A binder for this site has to cover two kinds of surface. One is helical, with small alanines and other nonpolar side chains set among acidic residues. The other is a polar loop, rich in charges and in backbone groups that can form hydrogen bonds. The target is a phage gp6-like head-tail connector protein from Neisseriaceae, and the binder is a nanobody.

Target sequence: MKFITVEELKLWARIDEDGEPDSFFEALIEAASAVVLDHIGKPEHIGWDLKKPATMPKQVKQAVCLAAAALYADRENGNPLTPAVRAILMPLRSLPYA

Starting nanobody: QVKLEESGGGLVQAGGSLRLSCAASERIPNILLMAWFRQAPGAEREFVAVIVVVSDNTYYADSVKGRFTISRDNAKVTVYLQMNNLKREDTAVYFCAVWALIIRGGQSSIFTYWGQGTQVTVSS

Backbone model:
């Protein structure tokens, strides 16, 4: 699953021209989307139906952009769950209880 | 210390095939992406192929699509690049790379591991 487009990532992260092809950015977005979804836990608890894109909280796109940008920073120790990403997702996160 | 080591490079005639392997010296937890890059003399390193581990979806640079196939071993940290119908422009040092999510003390970080590279030379 990919929650943003390559165009959205490039616009947000101000990637105008880079040596990397769109196919590489597609992989980053898929990985970032998976990380964000895993961090949220249970999207249904926040009214997000994965089959209905219109139900996706707008903060998800922002978090995925930040996470993908962190993965893009190649050899650098980027954290896709940065403090900024965690702050954006905090209201959306479900807590596991026994 | 985790080390990635590529193997399978060498000299091959145009139109030929090679299979590259990349193995980690020890287990890497929470792998997000496994990829191959290459660098020809005097050029910048360029993307070749990547596999998204959670889905096993693969993505390729246009210059290699249909000729190269990335795959991985389900049981261990090993990534492969099957290179068919090789061309002179495929001559380069090939590097594998692994993105892993490392969790320490409740914090998470991305670590990108790189191999040292293996030479592929395609003769006419």
């Amino acid at each position: 699953m990919k929650f943003i487009t390559v165009e959205e990532l490039k616009l947000w992260a101000r990637i105008d021209e880079d040596g990397e092809p769109d196919s590489f950015f597609e992989a980053l977005i898929e990985a970032a989307s998976a990380v964000v979804l895993d961090h949220i836990g249970k999207p249904e608890h926040i009214g997000w139906d994965l089959k209905k894109p219109a139900t996706m909280p707008k903060q998800v796109k922002q978090a995925v952009c930040l996470a993908a940008a962190a993965l893009y920073a190649d050899r650098e120790n980027g954290n896709p769950l940065t403090p900024a990403v965690r702050a954006i997702l905090m209201p959306l996160r479900s807590l596991p209880y026994a | 210390q985790v080390k990635l080591e590529e193997s399978g490079g060498g000299l091959v005639q145009a139109g030929g095939s090679l299979r590259l392997s990349c193995a980690a010296s020890e287990r890497i937890p929470n792998i997000l992406l496994m990829a191959w890059f290459r660098q020809a003399p005097g050029a910048e390193r360029e993307f070749v192929a990547v596999i998204v581990v959670v889905s096993d979806n693969t993505y390729y640079a246009d210059s290699v699509k249909g000729r190269f196939t990335i795959s991985r071993d389900n049981a261990k940290v090993t990534v492969y690049l099957q290179m068919n119908n090789l061309k002179r422009e495929d001559t380069a040092v090939y590097f594998c790379a692994v993105w892993a999510l490392i969790i320490r003390g409740g914090q998470s970080s991305i670590f990108t591991y790189w191999g040292q590279g293996t030479q592929v030379t395609v003769s006419s």

Numbering runs sequentially along each chain, with no antibody scheme. Every structure and binding verdict here comes from calculation, not from experiment. Each mutant is built from the incumbent, the best design so far, and compared with it.

## Mutant 1: positions 57, 99 and 109

The changes are N to R at position 57, W to I at position 99 and S to Y at position 109. In CDR2, N57 hydrogen-bonds to target E30. In CDR3, W99 rests on target F24 and bonds to the L71 backbone, while S109 grazes target G78 and N79.

The result is a large predicted loss, with no reliable binding pose. Removing two hydrogen-bonding side chains may be responsible, but the three changes cannot be separated.

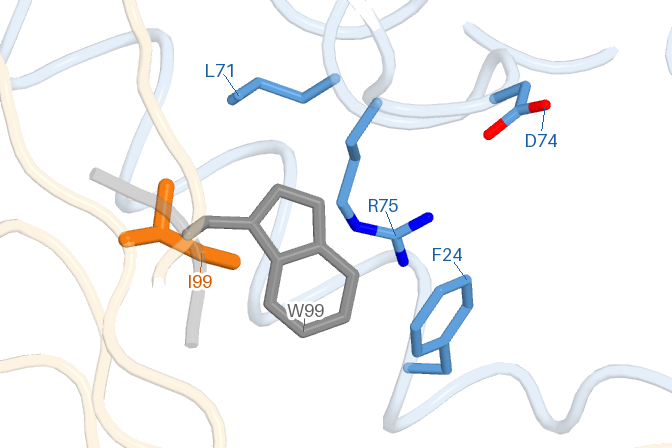
W to I at position 99 near target F24, L71, D74 and R75, with the old side chain gray, the new one orange and target residues blue. Only one of the repeated predictions is pictured each time, with dashes for its possible hydrogen bonds; a bond that most other predictions lack is treated as absent in the text.

## Mutant 2: positions 32, 59 and 108

This mutant combines L to H at position 32, Y to I at position 59 and S to Y at position 108. L32 touches target V35, and S108 bonds to target N79 and R86. Y59 lies across target S23, E26 and A27 and hydrogen-bonds to K2 and E30.

The calculation strongly disfavors the set and settles on no trustworthy pose. Isoleucine cannot make the tyrosine's hydrogen bonds, which makes it one suspect among three.

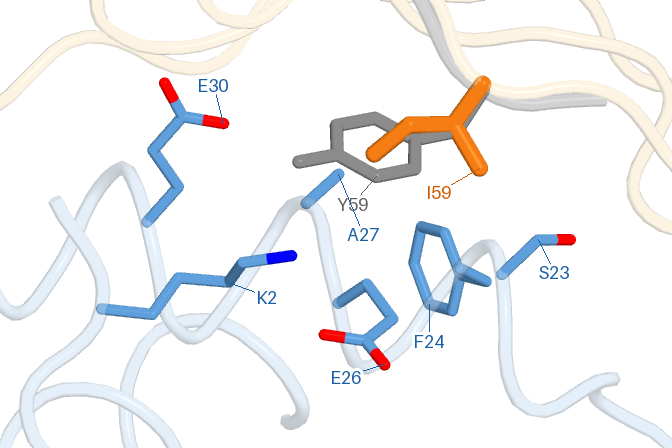
Y to I at position 59, laid onto the earlier design's pose, near target K2, S23, E26, A27 and E30.

## Mutant 3: position 110

The change is I to T at position 110. I110 sits against target L71, G78 and P80 and shares a backbone hydrogen bond with G78.

Predicted binding is about the same, so the incumbent stays. Threonine keeps those contacts and adds a bond to the target G78 backbone, perhaps offsetting its smaller nonpolar surface.

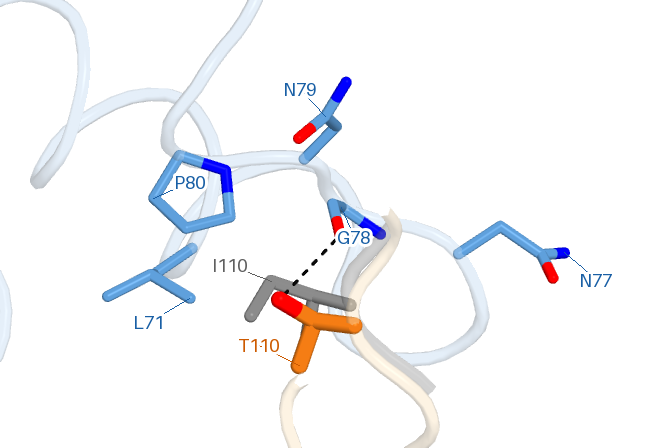
I to T at position 110, near target L71, G78 and P80.

## Mutant 4: position 59

Y to R at position 59 replaces the ring that covers target S23, E26 and A27 and whose hydroxyl can reach K2 and E30.

This mutant is predicted to bind far more weakly, and no dependable pose emerges. Arginine might seem suited to the nearby glutamates, but tyrosine's rigid face and hydroxyl apparently fit in a way that a flexible cation cannot.

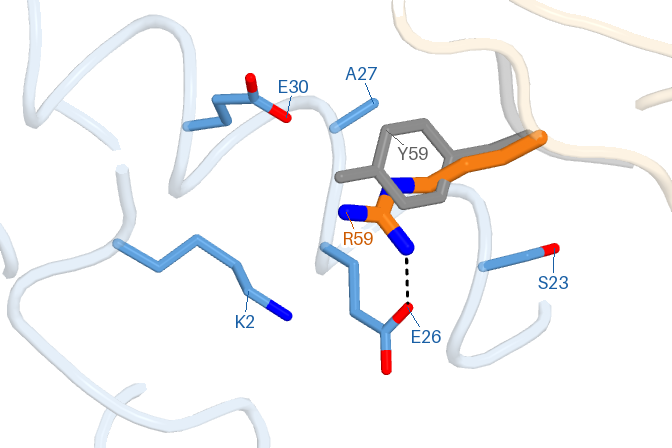
Y to R at position 59, near target K2, S23, E26, A27 and E30.

## Mutant 5: position 111

Next comes F to P at position 111, a CDR3 site with no lasting target contact.

The prediction is essentially unchanged, and proline is not kept. It only brushes target N77, suggesting that the aromatic ring contributes little to the interface.

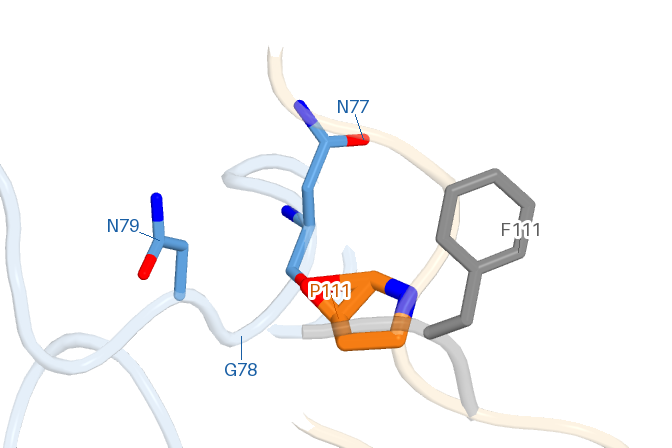
F to P at position 111, near target N77, G78 and N79.

## Mutant 6: position 111

F to R at position 111 replaces the same phenylalanine, which has no steady partner on the target.

The change is predicted to boost binding, and this mutant becomes the incumbent. R111 makes only glancing contact with target E76. Attraction between opposite charges is plausible, but the contacts alone do not explain the gain.

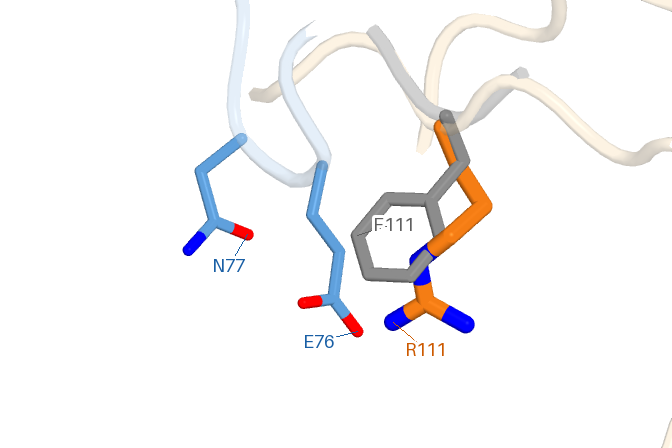
F to R at position 111, near target E76 and N77.

## Mutant 7: positions 99, 109 and 110

The changes are W to R at position 99, S to Y at position 109 and I to P at position 110. W99 touches target F24 and bonds to the L71 backbone. S109 skims target G78 and N79, and I110 meets target L71, G78, N79 and P80.

The mutant is predicted to bind more tightly, and all three changes join R111 in the new incumbent. R99 bonds to the backbones of target L71 and D74 and lies against L71 and R75. P110 rests on target N77, G78 and N79, while Y109 has no stable contact. Elsewhere, binder V54 reaches target A34, binder L101 reaches target V35, and binder T112 bonds to the target E76 backbone. CDR3 seems to reseat itself, though no single change can claim the credit.

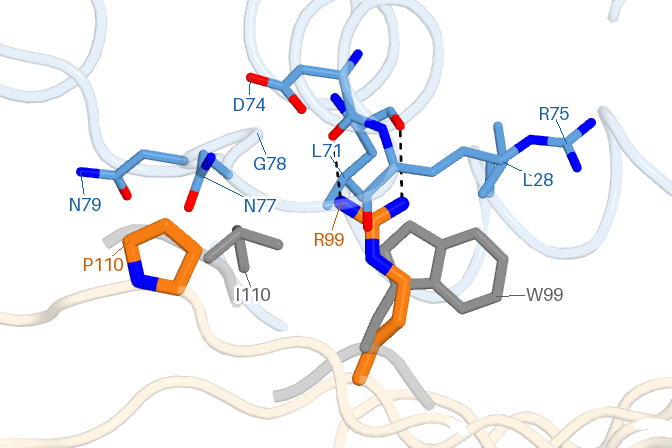
W to R at position 99 and I to P at position 110, near target L71, D74, R75, N77, G78 and N79.

## Mutant 8: positions 99, 108 and 110

Here the changes are R to Y at position 99, S to A at position 108 and P to I at position 110. R99 holds the backbones of target L71 and D74, S108 now touches target L81, and P110 covers target N77 to N79.

A large predicted loss follows. A108 and I110 make backbone bonds to the target loop, but Y99 hardly reaches target F24 and L71. The contacts just gained by binder V54, L101 and T112 disappear, so the set seems to undo the reseating.

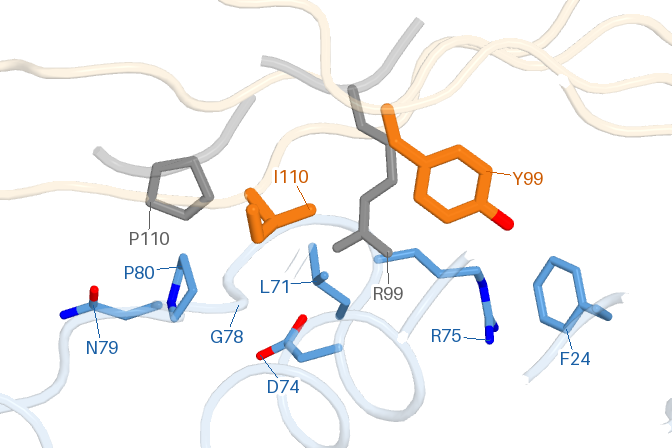
P to I at position 110 and R to Y at position 99, near target F24, L71, D74, G78 and P80.

## Mutant 9: position 101

L to A at position 101 shortens a side chain that bridges target V35, on a helix, and P80, in the loop.

This is predicted to diminish binding sharply. A101 keeps no steady contact, and binder R99 trades its bond to the target L71 backbone for one to G78. A methyl group is probably too short to span this nonpolar patch.

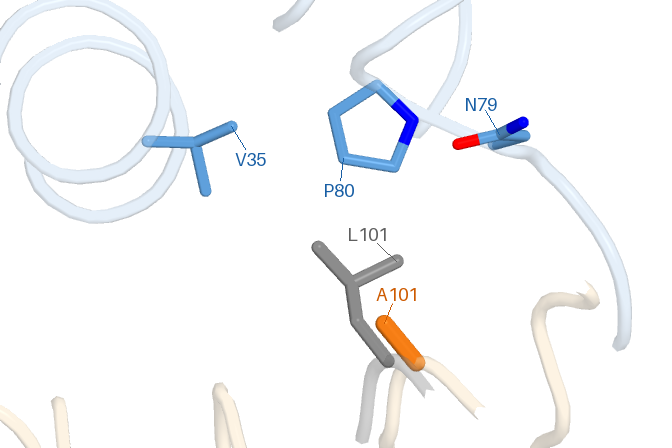
L to A at position 101, near target V35 and P80.

## Mutant 10: position 99

R to N at position 99 alters the residue that bonds to the backbones of target L71 and D74 and leans on L71 and R75.

The calculation heavily disfavors it. N99 scarcely meets target L71, and a new backbone bond between binder T112 and target E76 does not compensate. Asparagine can donate hydrogen bonds but likely lacks the reach, so this single change supports a real role for arginine.

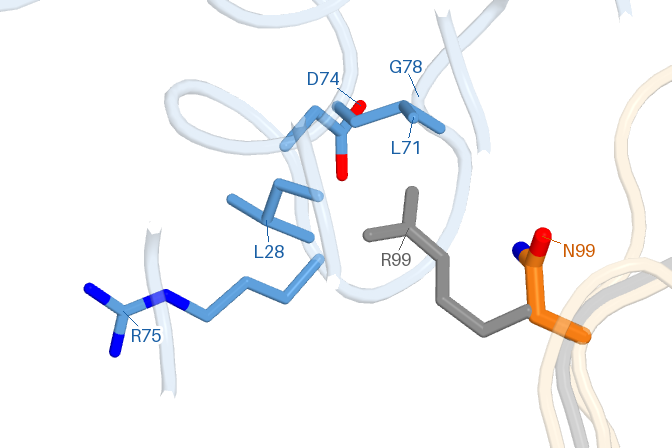
R to N at position 99, near target L71, D74 and R75.

## Mutant 11: position 101

The change is L to M at position 101, where leucine contacts target V35 and P80.

Predicted binding is much weaker. M101 keeps target P80 but misses V35, and binder V54 leaves target A34. Together with the alanine result, this suggests that being nonpolar is not enough and that leucine's branched shape matters.

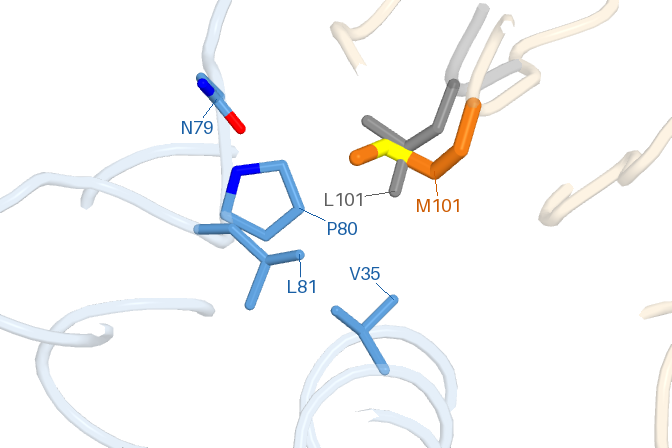
L to M at position 101, near target V35, P80 and L81.

## Mutant 12: position 108

S to T at position 108 adds a methyl group to a residue resting on target L81.

The outcome is a predicted loss. T108 bonds to target N79 but gives up L81. Binder R99 gains a bond to the target G78 backbone, and binder V54 loses target A34. Branching close to the backbone may be awkward in this part of CDR3.

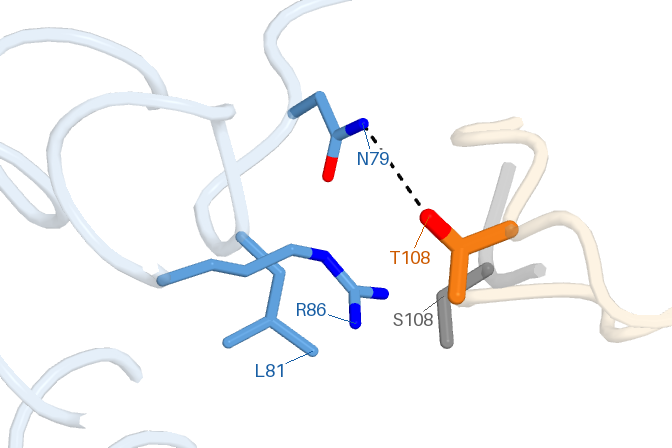
S to T at position 108, near target N79, L81 and R86.

## Mutant 13: position 110

P to Y at position 110 replaces the small ring lying along target N77, G78 and N79.

This mutant is predicted to bind more weakly. Y110 shifts to target N79 and P80. Binder L32 and T112 gain contacts, but binder V50, V54 and L101 lose target A27, A34 and V35 respectively. The larger ring may tilt the nanobody away from the helix.

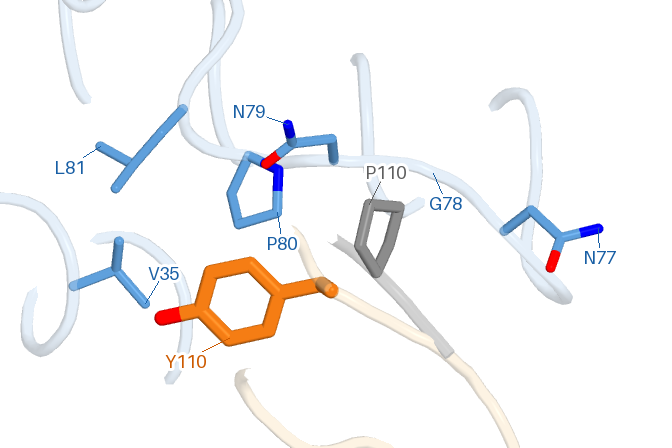
P to Y at position 110, near target N77, G78, N79 and P80.

## Mutant 14: positions 59, 110 and 111

The changes are Y to L at position 59, P to D at position 110 and R to K at position 111. Y59 bonds to target K2 and E30, P110 lines target N77 to N79, and R111 grazes target E76.

The predicted loss is large, and the model finds no convincing pose. Blame cannot be assigned, although every replacement of Y59 so far has come with this result.

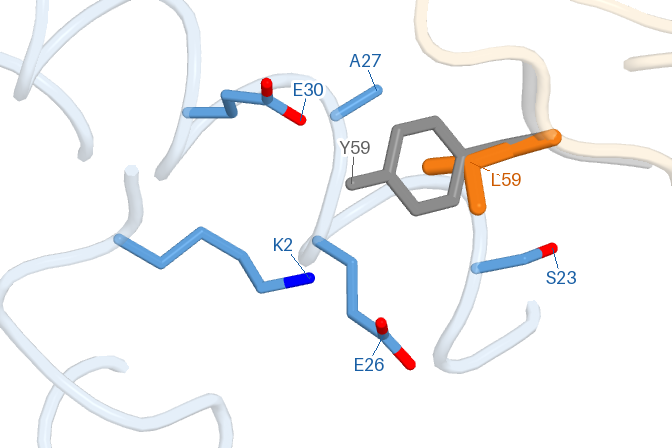
Y to L at position 59, laid onto the earlier design's pose, near target K2, S23, E26, A27 and E30.

## Mutant 15: position 112

T to H at position 112 replaces a residue that touches target E76 and bonds to the backbones of R75 and E76.

Predicted binding holds roughly level, and threonine stays. Yet H112 makes no steady contact, binder R99 loses target D74 and R75, and binder V54 loses target A34. The contacts do not explain why this costs so little.

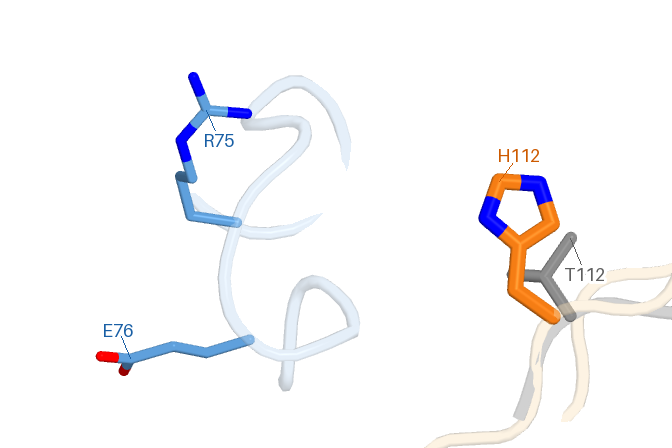
T to H at position 112, near target R75 and E76.

## Mutant 16: positions 54, 99 and 101

This mutant has V to P at position 54, R to I at position 99 and L to D at position 101. V54 touches target A34, R99 bonds to the backbones of target L71 and D74, and L101 spans target V35 and P80.

The set is strongly disfavored by the calculation, which cannot place it with confidence. Isoleucine's side chain has no hydrogen-bond donor, and aspartate would bring charge to a nonpolar patch. Either could matter, as could the proline.

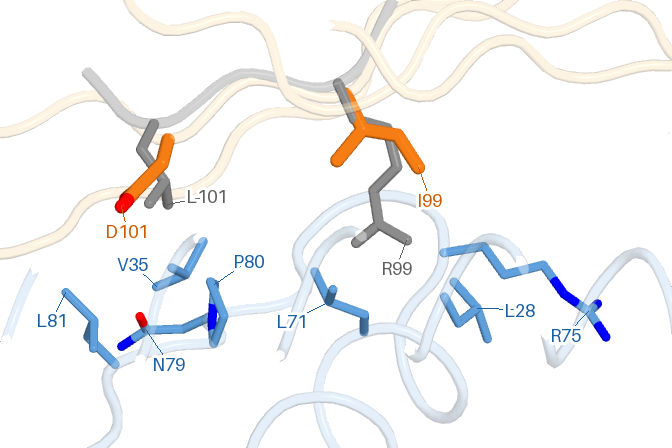
R to I at position 99 and L to D at position 101, near target V35, L71, R75 and P80.

## Mutant 17: position 108

S to G at position 108 removes the side chain that touches target L81.

This brings a predicted gain and a new incumbent. The G108 backbone bonds to target N79, binder I103 takes over target L81, and binder Q107 meets target R86, although binder V54 loses target A34. Glycine's small size and flexibility probably let its neighbors settle closer, consistent with the loss on threonine.

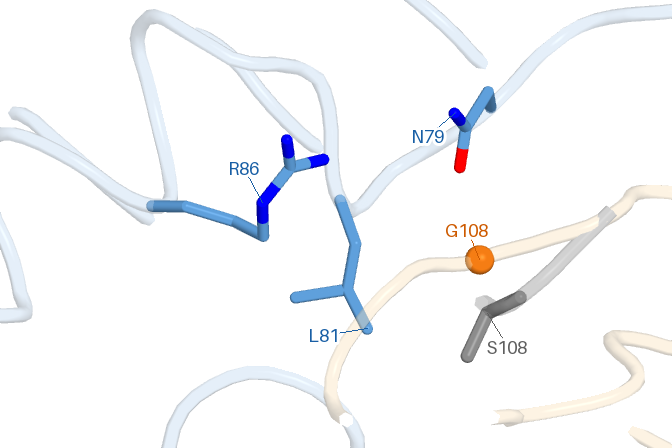
S to G at position 108, near target N79, L81 and R86.

## Mutant 18: position 52

V to W at position 52 enlarges a CDR2 side chain that sits against target A27 and E30.

The mutant is predicted to bind far more weakly, with no credible pose. The helix probably lies too close here to leave room for an indole ring.

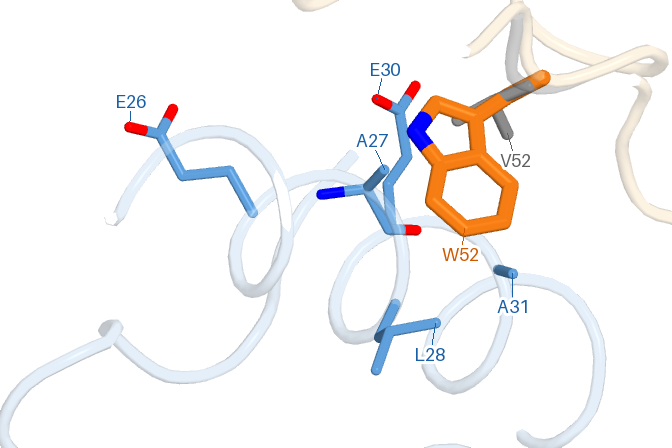
V to W at position 52, laid onto the earlier design's pose, near target A27, E30 and A31.

## What this target wants

The best design is mutant 17, which has a confidently modelled interface and is predicted to bind far more tightly than the starting nanobody. It carries R99, G108, Y109, P110 and R111, all in CDR3.

Final nanobody: QVKLEESGGGLVQAGGSLRLSCAASERIPNILLMAWFRQAPGAEREFVAVIVVVSDNTYYADSVKGRFTISRDNAKVTVYLQMNNLKREDTAVYFCAVRALIIRGGQGYPRTYWGQGTQVTVSS

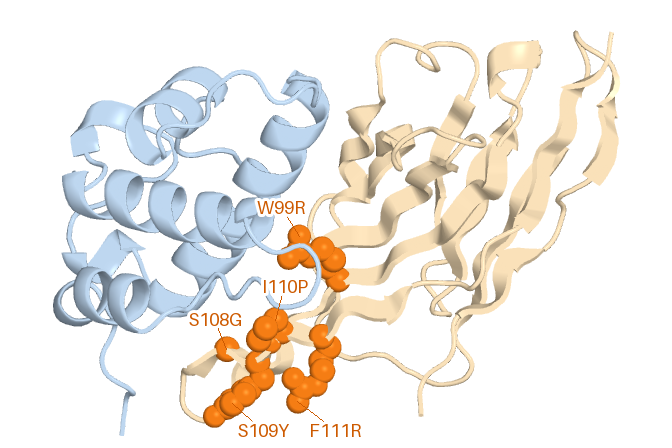
The whole final complex, with the target pale blue, the binder pale orange and the side chains that differ from the start as orange spheres.

Along the helical face, the predictions favor keeping the starting chemistry. Binder Y59 supplies a flat ring and bonds to target K2 and E30, and binder S55 and N57 also bond to E30. Compact nonpolar residues such as binder V52 cover target A27, while binder F47 meets target P21 and F24.

At the target loop, the predictions favor a long hydrogen-bond donor, arginine, at binder position 99, and leucine at 101 to bridge target V35 and P80. They prefer glycine at 108 and arginine at 111, near target E76. Proline suits 110 better than tyrosine does, while the separate value of Y109 is unknown.

The calculations argue against replacing Y59, adding a large ring at 52 or 110, branching at 108, shortening R99 or reshaping L101. An extra hydrogen bond alone does not ensure a predicted gain, especially when nonpolar packing is lost in exchange.